Q: What is the target, and what binder do we start from?

A: The target is a DUF6985 domain-containing protein from Acinetobacter, possibly just one domain of it: MKYRGYWLGDLTLSSFSEKAEVIVRAKRTGILPEQIDAMQLLLDMQDQIKQQATDAMFTLHEDIELMYENLQATEDIWKFLKLFQIEITDQHYYGEKDNNIAILLIFQSLWESEFCPAIEIKNGQCVAVLSGT

The starting design is a 69-residue minibinder: QDPNKIYQNVPLLDPDGNPLTIRFEYEPMTEEEKEAEAMIRSIAGGNSELYKEYYVLLRAFFRRRRRRR

Predicted structure:
């Protein structure tokens, strides 16, 4: 499906940051009910999603050698990441047909501004950490 | 208040159960955005993992460009 635009707003996810830009990939006719449900579930599950993503996010930084400080715990990785965009898509946007709305949380590294890792979320669960390479 | 702008208010609840309404504004894609997304879909060739990685990079790039407006 090709989109001609998107819906733009702001949302605070207190588990990650104070405020981030939100993009919803939906037609001009409106944001879908299932996309709204996915946003609500994200709000409800944000602490669990962060916990689920922590080890993979830490390992990603080790693997690409972009960790500029010695961390006492893997959870400290989040202190060096700024959430700058939340994107809500549909089940067809990534070429997958699994009947799930996908959400991307896209971060910018405070250590390397061109490094923008992301969390992929489906059904209120972290399903992947993406390097953005 | 641009009369040509389209808005949608989305009522949600924050983690404490308090009302949280987001006002979304519809934004047309630029031709550059459309072309870049089409190119990434072509390069990925139906590989969803590859598409996701390129897409994350693309979104970071276009977000920085919108901040310049």
């Amino acid at each position: 499906m090709k989109y001609r635009g998107y819906w733009l707003g702001d949302l605070t996810l207190s588990s990650f940051s104070e405020k981030a830009e939100v993009i919803v990939r939906a037609k001009r006719t409106g944001i879908l009910p299932e996309q709204i449900d996915a946003m609500q579930l994200l709000l409800d599950m944000q602490d669990q999603i962060k916990q689920q993503a922590t080890d993979a996010m830490f390992t990603l930084h080790e693997d690409i050698e972009l960790m500029y400080e010695n961390l006492q715990a893997t959870e400290d990785i989040w202190k060096f990441l700024k959430l700058f965009q939340i994107e809500i898509t549909d089940q067809h946007y990534y070429g997958e047909k699994d009947n799930n709305i996908a959400i991307l949380l896209i971060f910018q590294s405070l250590w390397e501004s061109e490094f923008c890792p992301a969390i992929e979320i489906k059904n209120g669960q972290c399903v992947a950490v993406l390097s953005g390479t | 208040q641009d009369p040509n702008k389209i808005y949608q208010n989305v009522p949600l609840l924050d983690p404490d159960g308090n009302p949280l309404t987001i006002r979304f504004e519809y934004e047309p894609m630029t031709e550059e955005e459309k072309e870049a997304e089409a190119m990434i879909r072509s390069i990925a060739g139906g590989n969803s993992e590859l598409y996701k990685e390129y897409y994350v990079l693309l979104r970071a790039f276009f977000r920085r460009r919108r901040r310049r407006r």

Q: Where do they meet?

A: The binder's second strand pairs with the target strand around Tyr6 and Leu8, while its first strand reaches target Ile31 and Ile36. Its second helix lies across the target's sheet, near Glu87, Tyr94 and Ile106. All structures and binding effects here come from computation, not from experiment.

Q: What does the binder mutation Tyr55→Asp do?

A: It is predicted to stabilize the complex. In the second helix, Tyr55 lies against target Glu87, Tyr93 and Leu104. Asp55 instead forms a salt bridge with target Arg25 and a hydrogen bond with Tyr94, which plausibly outweigh having the like-charged Glu87 nearby. This mutant becomes the incumbent, the design that further mutations build on.

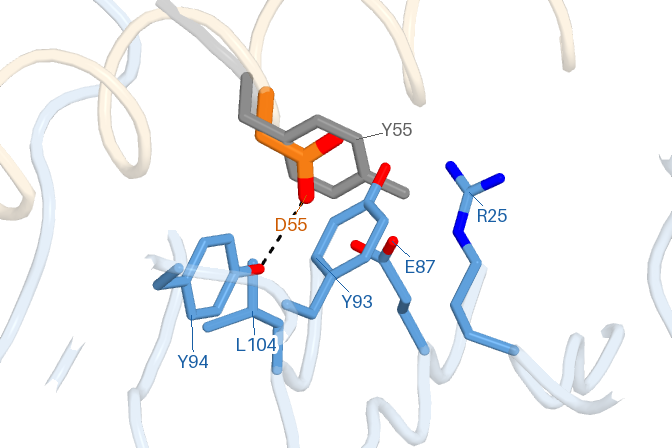
Tyr55→Asp near target Arg25, Glu87, Tyr93 and Tyr94, with the old side chain gray, the new one orange and target residues blue. The close-ups each come from a single predicted structure, whose polar contacts are dashed; only those that persist from model to model count as bonds in the text.

Q: What about Glu27→Leu, Glu53→Gln and Arg63→Ser together?

A: Predicted binding is essentially unchanged, so the incumbent stays. Leu27, in the second strand, adds contact with target Leu8, and Gln53 keeps the glutamate's hydrogen bonds to target Ser131 and Gly132. Ser63 trades a salt bridge with target Glu21 for a hydrogen bond. Gain and loss may cancel.

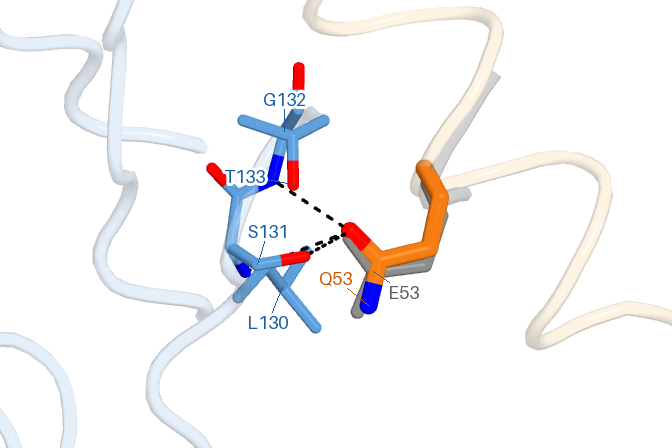
Glu53→Gln beside target Leu130, Ser131 and Gly132.

Q: And Gln8→His, Met29→Gln and Glu33→Trp?

A: This mutant is predicted to bind more weakly and is dropped. His8 preserves the first strand's hold on target Trp7 and Ile31. However, Gln29 in the loop loses methionine's packing against target Tyr6, and Trp33 in the first helix loses glutamate's hydrogen bond to it. Leaving that ring less covered may be the cost.

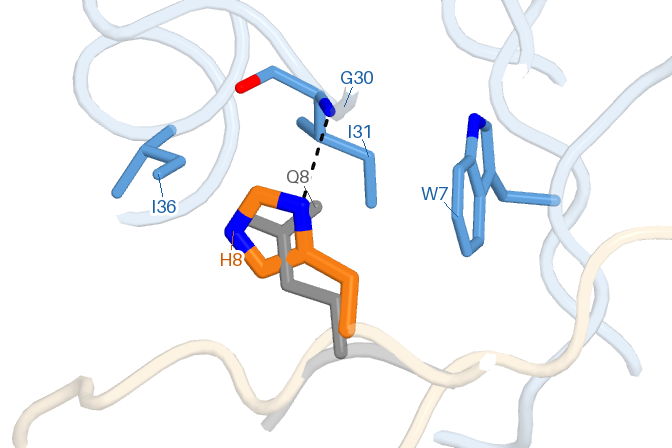
Gln8→His near target Trp7, Gly30 and Ile31.

Q: How do Glu27→Phe, Val56→Ala and Arg63→Asp fare?

A: The predicted effect is negative, and the incumbent remains. Phe27 reaches target Leu8, but Ala56 is too short to keep valine's packing against target Ala118, Leu130 and Gly132. Asp63 replaces the salt bridge to target Glu21 with a like-charge encounter. Either change in the helix could be responsible.

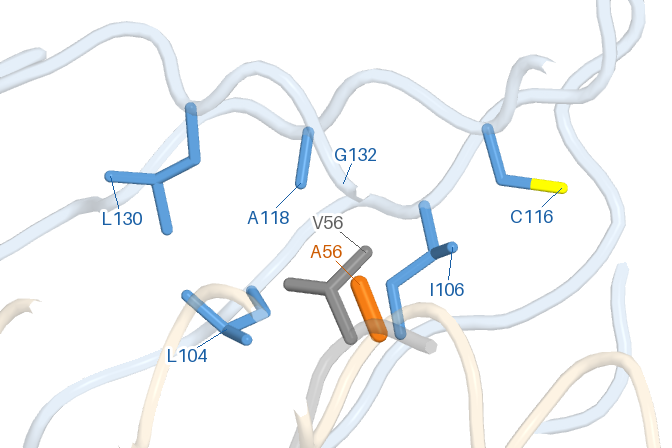
Val56→Ala facing target Ile106, Ala118, Leu130 and Gly132.

Q: What happens with Glu27→Trp, Lys52→Asp and Arg63→Glu?

A: They are predicted to destabilize the complex greatly and are discarded. Trp27 keeps the strand paired. Lys52, though, bridges target Glu96 and Glu120, whereas Asp52 loses both bridges and sits near Glu120. Glu63 likewise faces target Glu21. Reversing these charges against acidic partners is the likely problem.

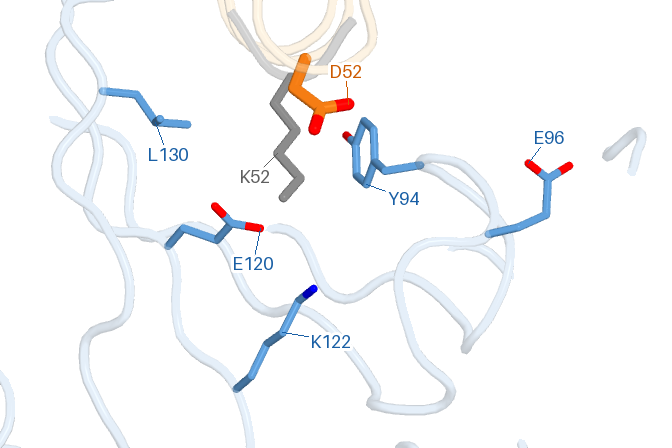
Lys52→Asp near target Tyr94, Glu96 and Glu120.

Q: And Tyr51→Phe, Leu57→Lys and Ala60→Ile, all in the second helix?

A: The mutant is predicted to bind more tightly and becomes the incumbent. Phe51 gives up a hydrogen bond but still rests against target Tyr93 and Tyr94. Lys57 adds a hydrogen bond to the backbone of target Gly132 and reaches Thr133. Ile60 keeps alanine's contacts with target Phe84 and Cys116 and extends to Ile106, probably filling that hydrophobic patch better. The separate contributions are unknown.

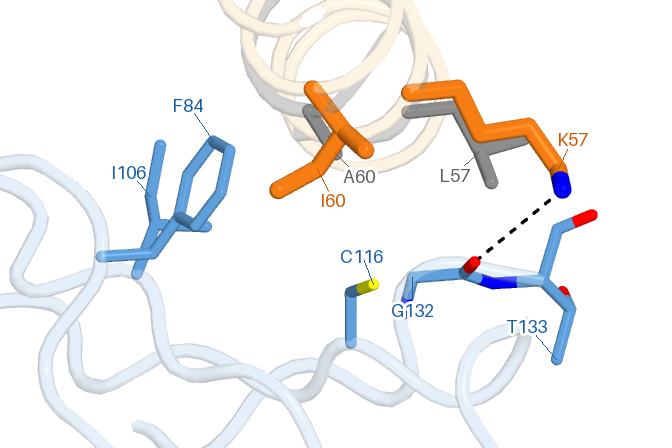
Ala60→Ile and Leu57→Lys with target Phe84, Ile106, Cys116, Gly132 and Thr133.

Q: What do Asp55→Tyr, Lys57→Leu and Ile60→Ala do?

A: The predicted effect is negative, so all three incumbent residues stay. Tyr55 regains broad packing, but offers target Arg25 a hydrogen bond without a complementary charge. Leu57 cannot bond to the backbone of target Gly132, and Ala60 withdraws from target Phe84 and Ile106. This fits the earlier gains without dividing the credit.

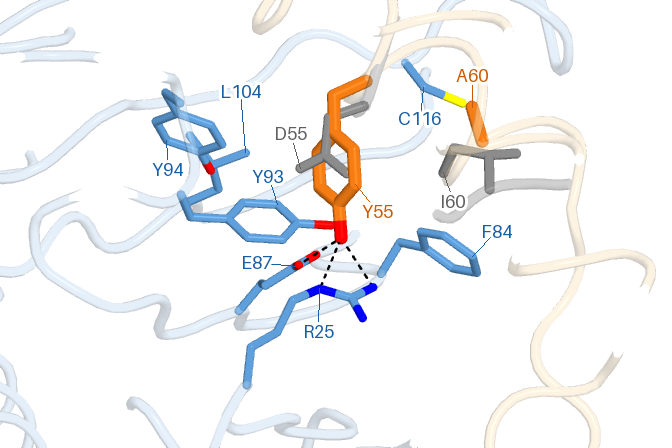
Asp55→Tyr and Ile60→Ala with target Arg25, Phe84, Glu87, Tyr94 and Cys116.

Q: What about Leu13→Ile?

A: Predicted binding stays about level, and leucine is kept. This first-strand residue bonds to target Gln40 through its backbone, which isoleucine does equally well.

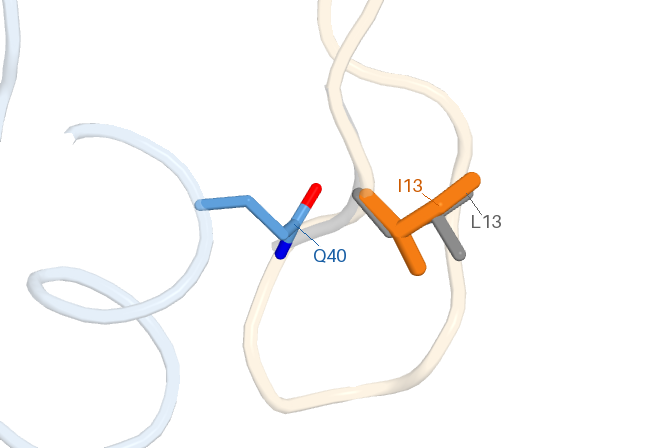
Leu13→Ile beside target Gln40.

Q: And Arg67→Lys?

A: The predicted effect is neutral, leaving the incumbent in place. Near the end of the second helix, neither side chain makes a lasting contact with the target in this mutant or its parent, and the charge is conserved.

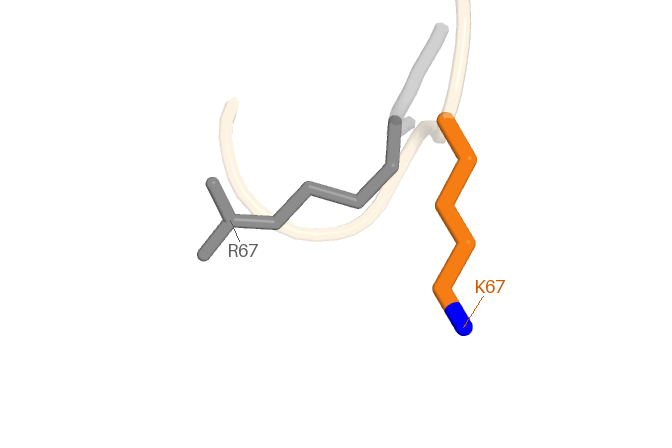
Arg67→Lys, with no target residue close enough to draw.

Q: How does the mutant with Ile6→Gln, Ile22→Leu and Glu25→Pro behave?

A: It is predicted to bind much more weakly and is rejected. Gln6 loses contact with target Arg28, and Leu22 leaves target Leu11 for Trp7, Val24 and Ile31. Proline has no backbone amide hydrogen, and the strand-pairing bond to target Leu8 passes from binder position 25 to Arg23. That suggests the strand slips out of register, though proline's role is not isolated.

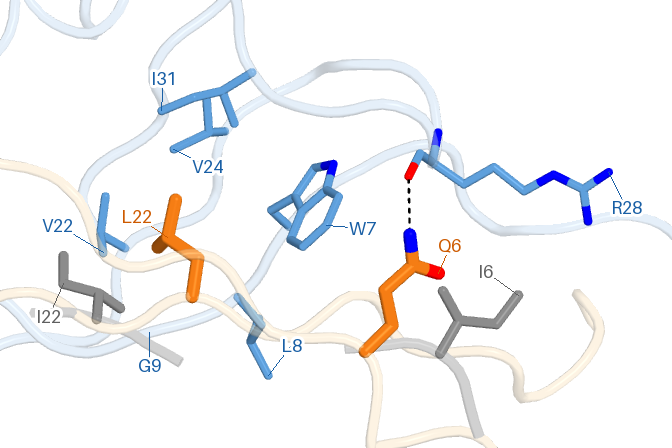
Ile22→Leu and Ile6→Gln near target Trp7, Val24, Arg28 and Ile31, with the old binder laid onto the new pose.

Q: What do Glu27→Leu, Glu53→Gln and Arg63→Ser do in the present incumbent?

A: Here they are predicted to stabilize the complex, and all three are carried forward. Leu27 contacts target Tyr6 and Leu8, as the glutamate does in this background. Gln53 leaves target Leu130 but still bonds to Ser131 and Gly132. Ser63 exchanges the salt bridge to target Glu21 for a hydrogen bond to Gln85, while binder Arg64 settles against target Phe84. These contacts do not clearly explain the gain, but the earlier neutral result suggests that neighboring residues matter.

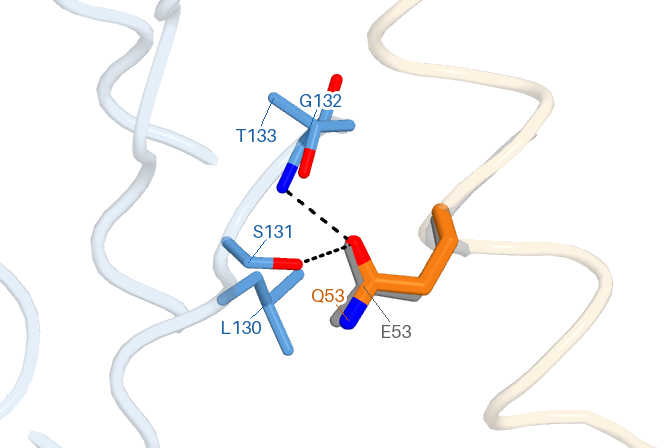
Glu53→Gln with target Leu130, Ser131, Gly132 and Thr133.

Q: What about Met29→Phe?

A: There is no appreciable change in predicted binding, so methionine stays. The ring spreads from target Arg4 and Tyr6 onto Met1, Tyr3 and Gly5. Meanwhile, binder Glu33 and Glu37 lose polar contacts, perhaps offsetting the extra packing.

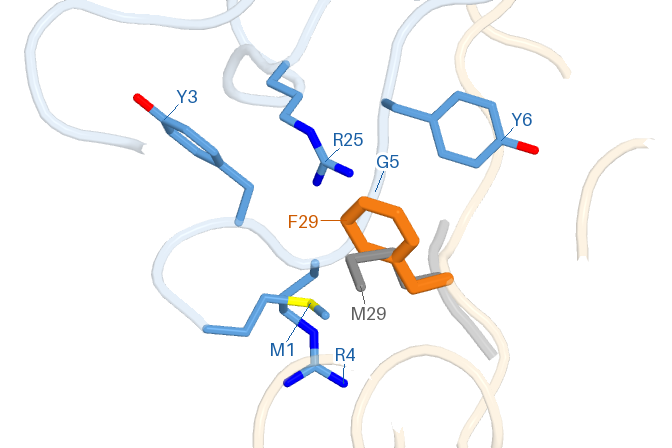
Met29→Phe near target Met1, Tyr3, Arg4 and Tyr6.

Q: And Tyr26→His?

A: The mutant is predicted to bind about as tightly and is not adopted. Both rings pack from the second strand against target Gly5, Tyr6, Trp7 and Arg28. Histidine swaps a hydrogen bond to the backbone of target Gly5 for bonds to the backbones of Ala26 and Arg28, apparently an even trade.

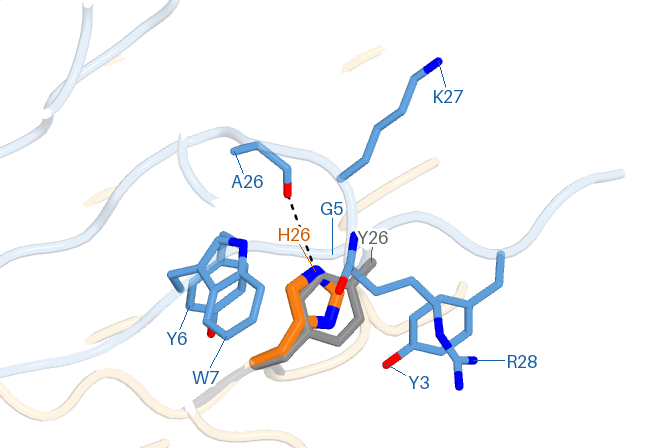
Tyr26→His among target Gly5, Trp7, Ala26 and Arg28.

Q: What follows from Met29→Asp, Lys52→His and Arg59→Gly?

A: The predicted effect is strongly negative, and the incumbent stands. Asp29 loses contact with target Tyr6. The binder shifts position, with His52 near target Ile106 and Leu130 and the lysine's bridges to Glu96 and Glu120 gone. Gly59 gives up arginine's packing on target Ile23, Glu87 and Ile106 and its hydrogen bond to Gln85. Glycine also tends to loosen helices, so several causes are plausible.

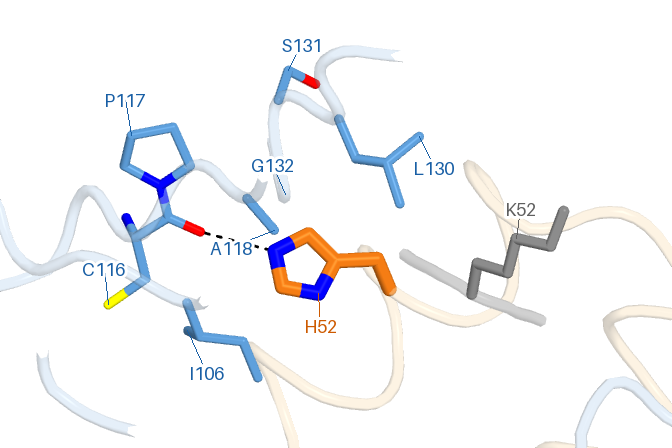
Lys52→His near target Ile106, Cys116, Ala118 and Leu130.

Q: How about Ile22→Val, Lys34→Tyr and Phe51→Ala?

A: Overall they are predicted to leave stability about the same, and none is kept. Val22 only grazes target Gly9 and Leu11, and Ala51 loses most of the ring's contact with target Tyr93 and Tyr94. In the first helix, Tyr34 packs against target Lys2, Tyr3 and Arg4, which the lysine hardly reaches. That may compensate for the smaller side chains.

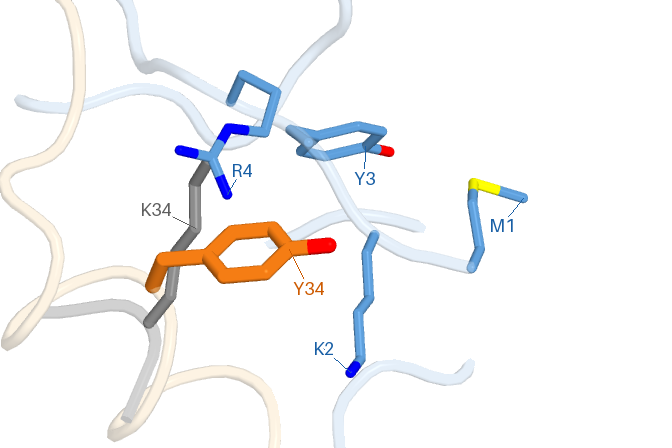
Lys34→Tyr alongside target Met1, Lys2, Tyr3 and Arg4.

Q: And Ile6→Val?

A: The predicted effect is negligible, so isoleucine remains. Valine covers the same target residues, Trp7 and Arg28, suggesting that the extra carbon adds little.

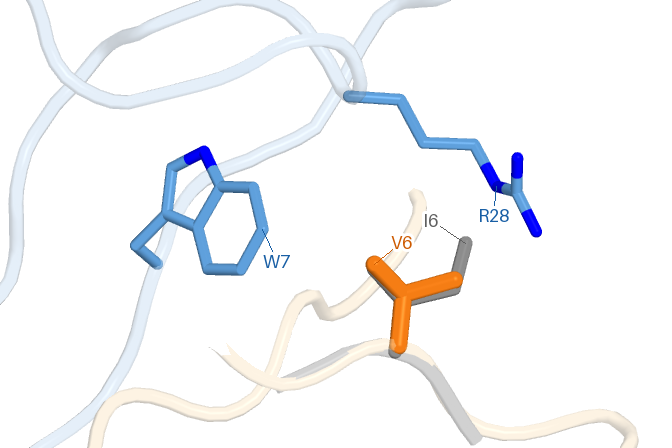
Ile6→Val against target Trp7 and Arg28.

Q: Which design comes out best?

A: The one carrying Glu27→Leu, Tyr51→Phe, Glu53→Gln, Tyr55→Asp, Leu57→Lys, Ala60→Ile and Arg63→Ser. It is predicted to bind far more tightly than the start, with a confidently modelled interface.

Its sequence is: QDPNKIYQNVPLLDPDGNPLTIRFEYLPMTEEEKEAEAMIRSIAGGNSELFKQYDVKLRIFFSRRRRRR

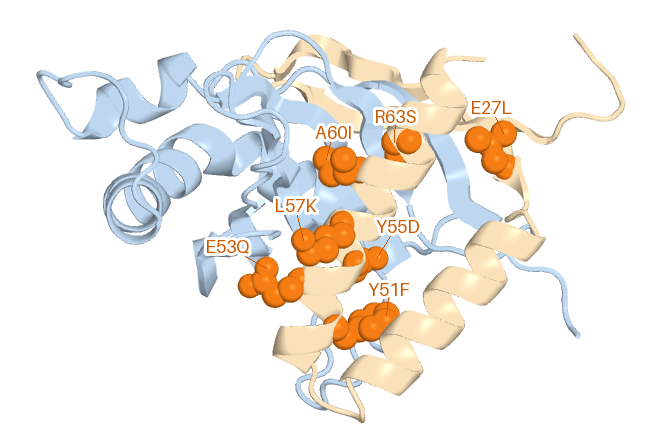
The final complex, with the target pale blue, the binder pale orange and side chains that differ from the start as orange spheres.

Q: So what does this target want from a binder?

A: The predictions favor a strand paired in register, with binder positions 25, 27 and 29 bonding to the backbones of target Leu8, Tyr6 and Arg4. Binder Phe24, never varied, sits in a broad hydrophobic patch beside it. Either tyrosine or histidine serves at binder position 26, isoleucine or valine at 6, and methionine or phenylalanine at 29.

Along the second helix, they favor matched charges and filled space. Asp55, facing target Arg25, is the only gain traced to a single mutation. Evidence from combined mutations supports Lys52 by target Glu96 and Glu120, Arg59 across the sheet, branched hydrophobic residues at 56 and 60 near target Ile106, and hydrogen-bonding side chains at 53 and 57 by the target's C-terminus. Neutral serine suits position 63 in the final background.

The predictions disfavor mutants with proline in the pairing strand, acids at binder positions 52 or 63, tiny residues at 56 or 59, or polar replacements for Met29. Each of those comes with other mutations, so they are cautions rather than firm rules.